The target was a protein of the phosphotransferase system HPr family.

Target sequence: MPLERLVTVTNPLGLHARPSARLVTVVNQFKSRVLLRRADDPNFVDAGSILSVMFLAAARGTPLVIRVEGEDEAAAMAAVVALFSEGQESSHVF

Starting nanobody, numbered sequentially along the chain: QVQLQESGGGLVQAGGSLRLSCAASGHTLSKYNIGWFRQAPGKEREFVGAILVIVDFASYADSVKDRFTISRDNAKNTVYLEMNNLKPEDTAVYYCAAIDPYQPGISLEDKYQYWGQGTQVTVSS

This is the structural model for those sequences.
Amino acid sequence: MPLERLVTVTNPLGLHARPSARLVTVVNQFKSRVLLRRADDPNFVDAGSILSVMFLAAARGTPLVIRVEGEDEAAAMAAVVALFSEGQESSHVF
Amino acid sequence: QVQLQESGGGLVQAGGSLRLSCAASGHTLSKYNIGWFRQAPGKEREFVGAILVIVDFASYADSVKDRFTISRDNAKNTVYLEMNNLKPEDTAVYYCAAIDPYQPGISLEDKYQYWGQGTQVTVSS
């Protein structure tokens, strides 16, 4: 069964290009499929695609549901959740 | 160019612990995702685990999860692999490797750009 977790967008400008690129970069480290949706929208988008993530238009405070399925699903979920737990963007951009 | 050197390998009895170090000279490891791989005699090299830069997170292969821990000490420019409850099956040459944090595939050895020379870990029964 896929893993699901609820997170909240904490970045003041929302999930704009820079935090979306960080998310996509982290997601693409793993083999698992990572999907993302707004909590009020049943439709998931591909969290491995920058255009799909930005399409969510998630502002600060927006609750999001993460769904992960694959051989490394626990690690992928933990990494994505850790990214949202950092809040403001770090001083290093990678 | 990043030059990596592993250290800390040796002989240990089953159930024991060992800590490996991955150090770089002249370059900062904090710019790279650092992966650990191992190769037992007659087997293909396999992913052990990695520590990411973009997020403070370490990922592990299922075979070593809950027994191995990867950590980063930026002040010493060193990444550690702490191995606990070692088993004879953990016997291998252990390598650290560095990859650009924007490259996909943290567990894919052919994506890693820089490699250490390896350090032997032998676990006796």

All structures and binding effects described here were predicted by computation, not measured by experiment.

## Design 1: G105Y and L108D

The CDR3 mutations G105Y and L108D together raised computed binding. Y105 kept the glycine's backbone hydrogen bond with target N28 and added packing against target F30 and K31, where an aromatic ring can cover nonpolar surface. L108 had only grazed target K31, and D108 made no lasting contact. Binder N33 and L52 also gained contacts with target Q29, while binder I106 lost one of its hydrogen bonds to it. The tyrosine was the likelier contributor, though it was not tested alone. This design became the template.

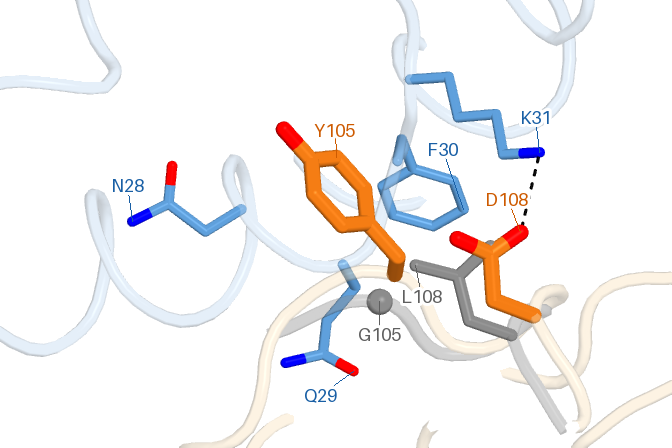
G105Y and L108D with target N28, Q29, F30 and K31, showing old side chains in gray, new ones in orange and target residues in blue. Each close-up shows one of several predicted models, with close polar atoms joined by dashes; the description keeps to bonds found in a majority of the models.

## Design 2: F57V and Y105K

Pairing F57V in CDR2 with Y105K in CDR3 was predicted to be neutral. F57 had rested on target A75, A78 and A79, and the smaller valine reached only the latter two. K105 kept the backbone bond with target N28 but traded the tyrosine's packing for a hydrogen bond to the backbone of target F30. New contacts from binder L52, I54 and V55 may have offset the losses. The template was retained.

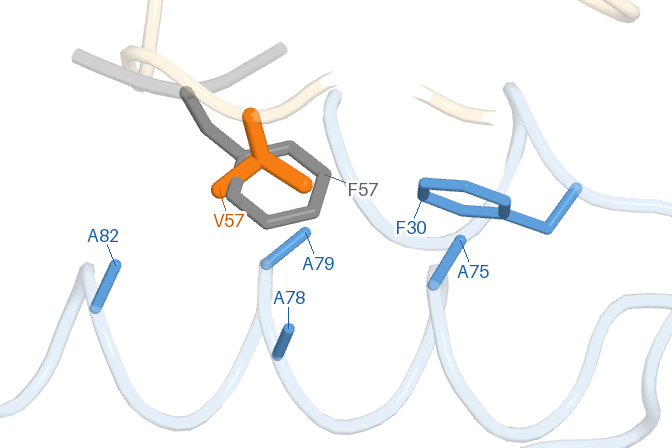
F57V with target F30, A75, A78, A79 and A82.

## Design 3: I54K and P104Y

I54K in CDR2 and P104Y in CDR3 were strongly disfavored by the calculation. In the template, I54 packed against target R22 and T25 and hydrogen-bonded to R22 through its backbone, while P104 lay against target N28. The variant could not be placed reliably on the target. A positive charge beside the arginine, or the loss of a proline that shaped the loop, could have been responsible. Neither mutation was kept.

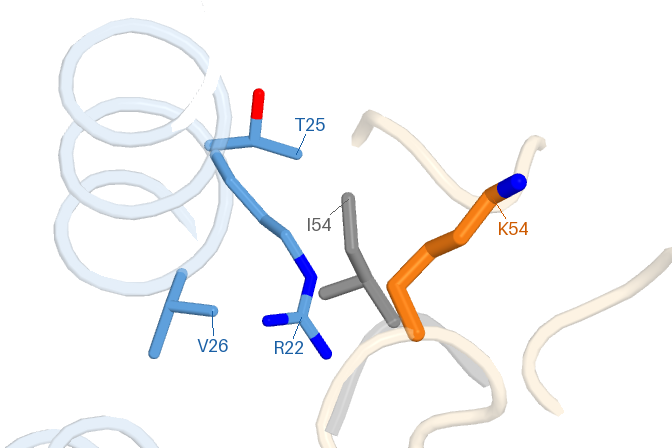
I54K laid onto the template's pose, with target R22, T25 and V26.

## Design 4: Y105I

With Y105I alone, computed binding went down. The isoleucine still packed against target F30 and K31, and its backbone bonded with target Q29 as well as N28. However, binder P104 lost its packing with target N28, as did binder I54 with target R22. A side chain branched close to the backbone may have seated CDR3 less well than tyrosine did. Y105 stayed.

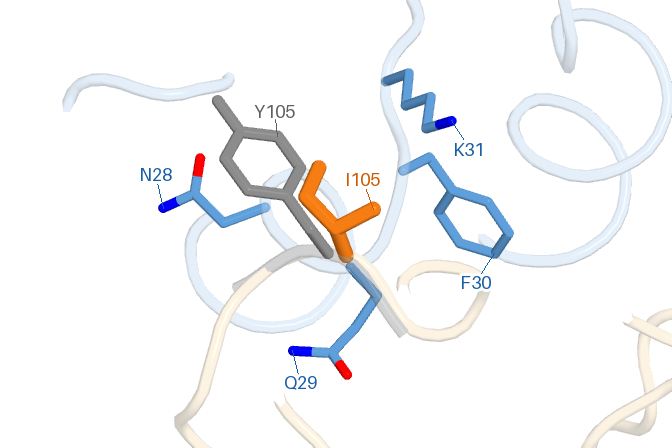
Y105I with target N28, Q29, F30 and K31.

## Design 5: N33R and L52F

The combination of N33R in CDR1 and L52F in CDR2 was predicted to be highly deleterious. Both original residues met target Q29, N33 by a hydrogen bond and L52 by packing. No dependable pose emerged for the variant. Two larger side chains may have crowded the glutamine, although their effects could not be separated. The template was unchanged.

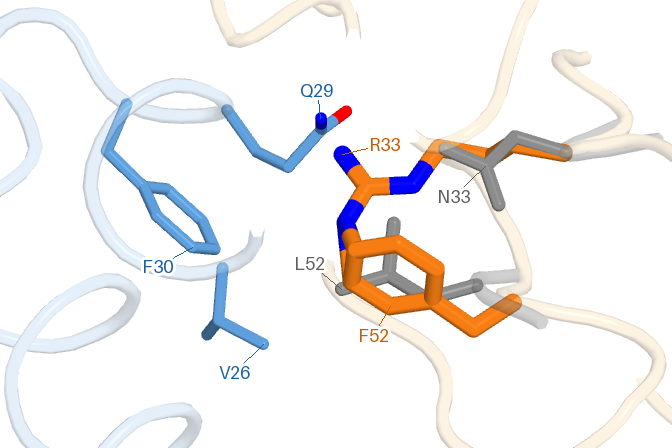
L52F and N33R laid onto the template's pose, with target V26, Q29 and F30.

## Design 6: I54R and Y105L

A design carrying I54R and Y105L badly underperformed in silico. It replaced the CDR2 side chain that lay against target R22 and T25 and the CDR3 ring that covered target F30 and K31, and its placement was uncertain. As in design 3, a positive charge near target R22 was a plausible cause, but again a second mutation clouded the interpretation. Both were discarded.

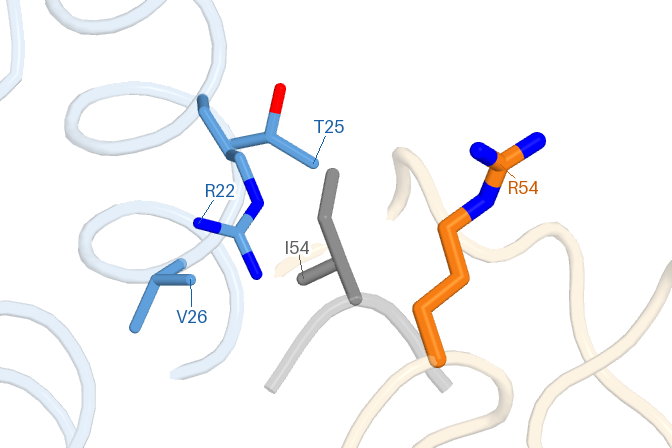
I54R laid onto the template's pose, with target R22, T25 and V26.

## Design 7: F57L

The single CDR2 mutation F57L was expected to hurt binding. Phenylalanine had packed against target A75, A78 and A79, whereas leucine only brushed target A78, A79 and A82. Alanines leave a shallow, nonpolar helix surface that a flat ring can cover well. Size alone was probably not the explanation, because the still smaller valine had kept some packing and been tolerated alongside Y105K. F57 was retained.

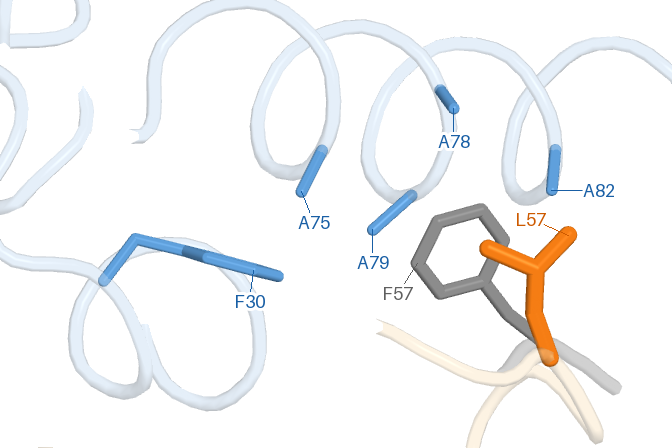
F57L with target F30, A75, A78, A79 and A82.

## Design 8: I54L and Y102R

I54L in CDR2 with Y102R in CDR3 outperformed the template in silico. L54 preserved the backbone bond to target R22 and the packing with target T25, but its side chain now met target H92 and F94 instead of R22. Y102 had lain against target T25, while R102 packed against target F94. Both leucine and the long arginine side chain can lie against an aromatic ring, so engaging F94 may explain the gain. The pair was carried forward as the new template.

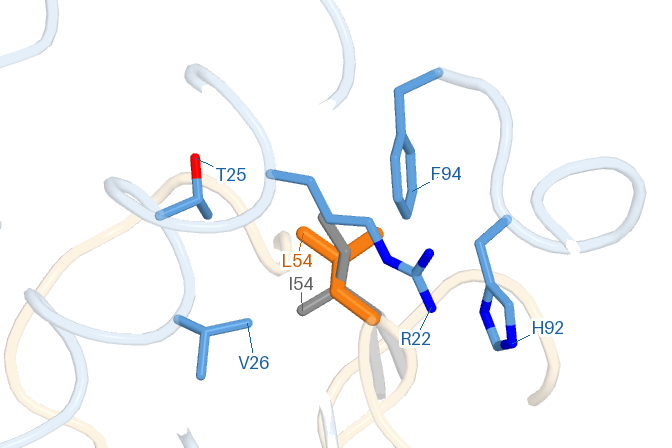
I54L with target R22, T25, V26, H92 and F94.

## Design 9: L52P and S59R

Computed binding fell sharply with L52P and S59R, both in CDR2. The original contacts were light, L52 with target Q29 and F30, and S59 with target F30 and A75. They did little to explain why the variant had no reliable pose. Proline may have distorted the backbone, or arginine may have been too bulky. Neither was adopted.

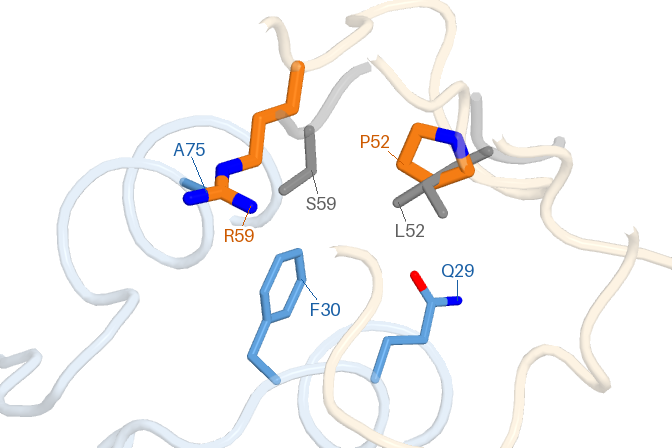
S59R and L52P with target Q29, F30 and A75.

## Design 10: L54G and P101L

The calculation heavily disfavored L54G in CDR2 combined with P101L in CDR3. Glycine kept the backbone bond to target R22 but lost the leucine's packing with target T25, H92 and F94. L101 reproduced the proline's backbone bond to target Q29 and its packing with target F94. Binder R102 and P104 also lost their packing. The missing side chain at 54 was the most visible cause, though a looser CDR3 could have contributed. The template stood.

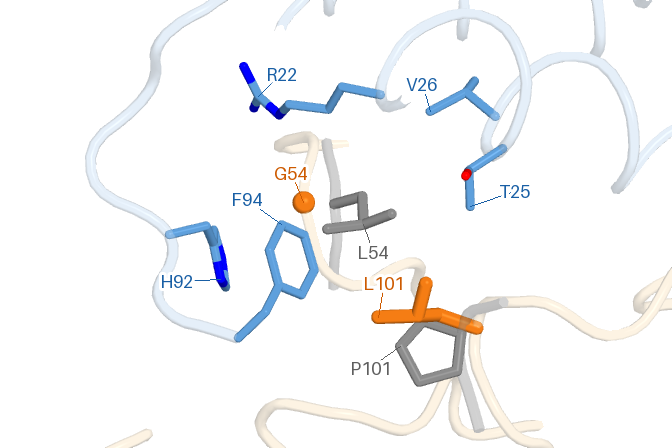
L54G and P101L with target R22, T25, V26, H92 and F94.

## Design 11: N33S and P104N

N33S in CDR1 and P104N in CDR3 were together expected to hurt binding severely. N33 had hydrogen-bonded to target Q29 and P104 had packed against target N28, but the variant's position was unresolved. Serine may have been too short to reach the glutamine, and asparagine lacks the backbone restraint of proline. Both mutations were dropped.

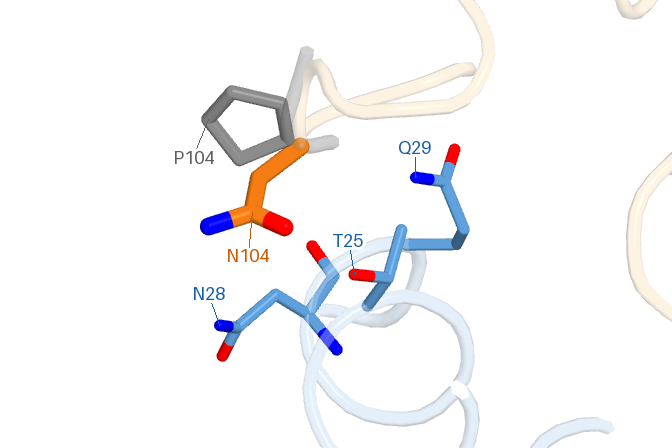
P104N laid onto the template's pose, with target T25, N28 and Q29.

## Design 12: D110E

D110E in CDR3 left computed binding essentially unchanged. Neither side chain made a persistent contact with the target, and the charge was conserved. Binder P101 and R102 lost their packing with target F94 without an evident penalty, suggesting that these contacts were not critical. The template kept D110.

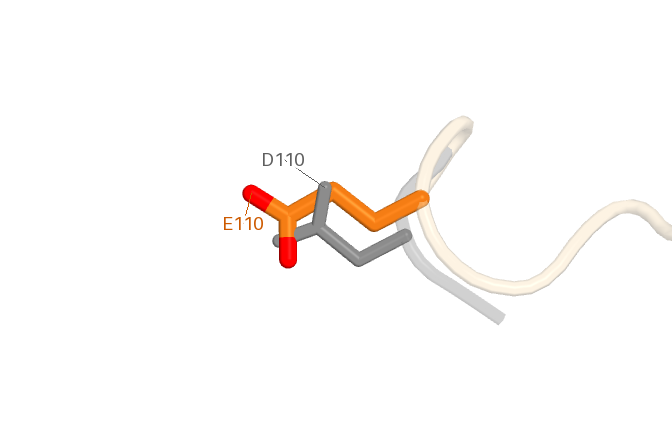
D110E, with no target residue near enough to be drawn.

## Design 13: D56N and R102L

D56N in CDR2 and R102L in CDR3 were predicted to be neutral as a pair. N56 kept the backbone bond to target E86, and removing a negative charge near that glutamate brought no apparent benefit. L102 packed against target F94 as arginine had, although binder P101 lost that contact. Position 102 therefore seemed not to require a positive charge. The template remained as it was.

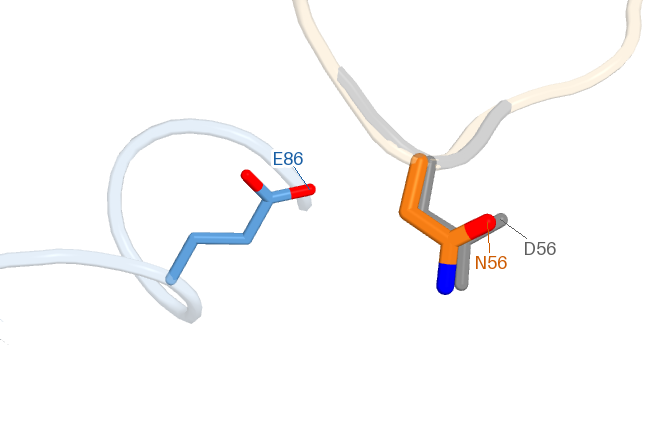
D56N with target E86.

## Design 14: I99K

On its own, I99K in CDR3 was predicted to be beneficial. Isoleucine had made no stable contact with the target, whereas lysine formed a hydrogen bond to target Q29. Its long, flexible side chain ends in a donor suited to the glutamine's amide oxygen. With no other contact changing, this bond was the likely source of the gain. The design became the template.

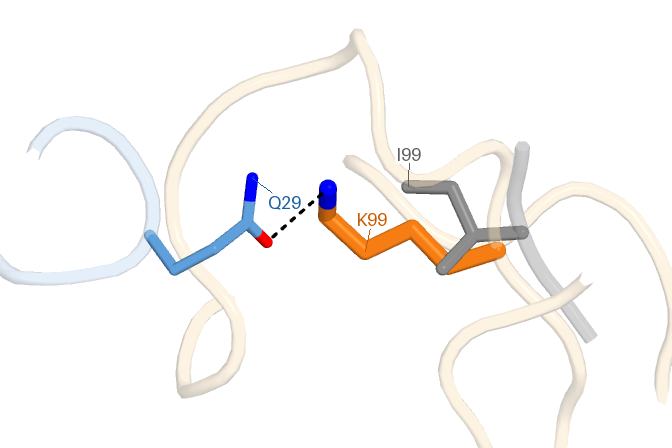
I99K with target Q29.

## Design 15: P104S and Y105T

The adjacent CDR3 mutations P104S and Y105T lowered computed binding substantially. Where proline had packed against target N28, serine made only glancing contact with N28 and Q29. T105 still packed against target F30 and K31 but lost the backbone bond with target N28, and binder R102 no longer packed against target F94. A more flexible residue followed by a branched one may have shifted the loop out of alignment. Neither was kept.

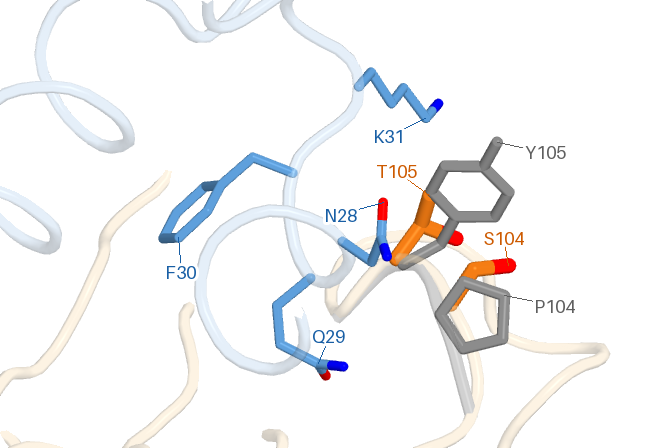
Y105T and P104S with target N28, Q29, F30 and K31.

## Design 16: Y105H and I106P

Y105H with I106P, also in CDR3, fell far below the template in silico. Y105 and I106 had formed backbone bonds with target N28 and Q29, respectively, and together packed against target Q29, F30 and K31. The variant yielded no trustworthy pose. Proline has no backbone NH and restricts the chain, so it may have broken this pairing, though the histidine could also have contributed. The template was retained.

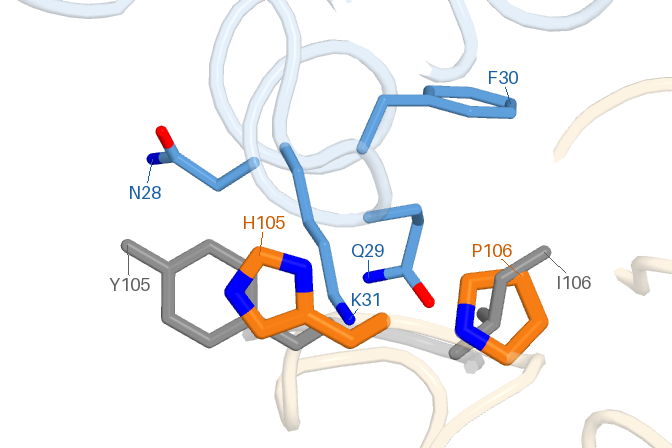
Y105H and I106P with target N28, Q29, F30 and K31.

## The resulting nanobody

Design 14 was the best overall, carrying I54L, I99K, Y102R, G105Y and L108D. Its predicted binding was far better than that of the starting nanobody, and its interface was modelled with confidence.

Final sequence: QVQLQESGGGLVQAGGSLRLSCAASGHTLSKYNIGWFRQAPGKEREFVGAILVLVDFASYADSVKDRFTISRDNAKNTVYLEMNNLKPEDTAVYYCAAKDPRQPYISDEDKYQYWGQGTQVTVSS

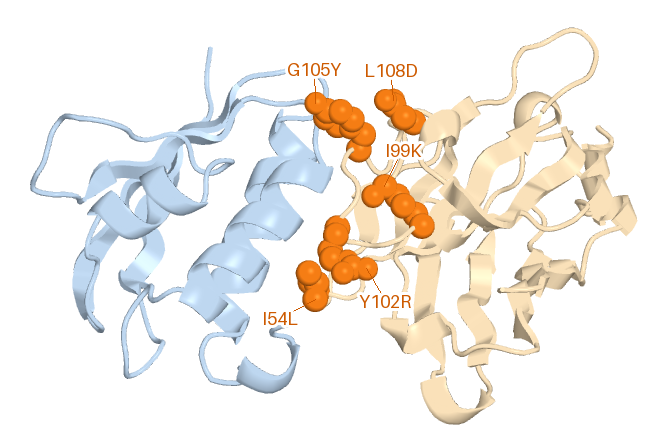
The final complex, with the target in pale blue, the binder in pale orange and side chains that differ from the start as orange spheres.

## What the target wants

The predictions favored a binder built around target Q29. It received hydrogen bonds from the side chains of binder N33 and K99 and the backbones of binder P101 and Q103, and a long donor at 99 was preferred to isoleucine. Binder Y105 and I106 paired their backbones with target N28 and Q29, with P104 packed alongside. Tyrosine, covering target F30 and K31, was preferred to isoleucine at 105.

In CDR2, the calculations favored nonpolar side chains: leucine at 54 against target T25 and F94, valine at 55 against target V26, A82 and L83, and phenylalanine at 57 across target F30, A75, A78 and A79. Binder position 102 accepted arginine or leucine against target F94, and the conservative changes at 56 and 110 made little predicted difference.

The predictions argued directly against leucine at binder position 57. They also cautioned against a positive charge or glycine at 54, replacing N33, L52 or P104, and proline at 106, although each of those changes was tested only alongside another mutation.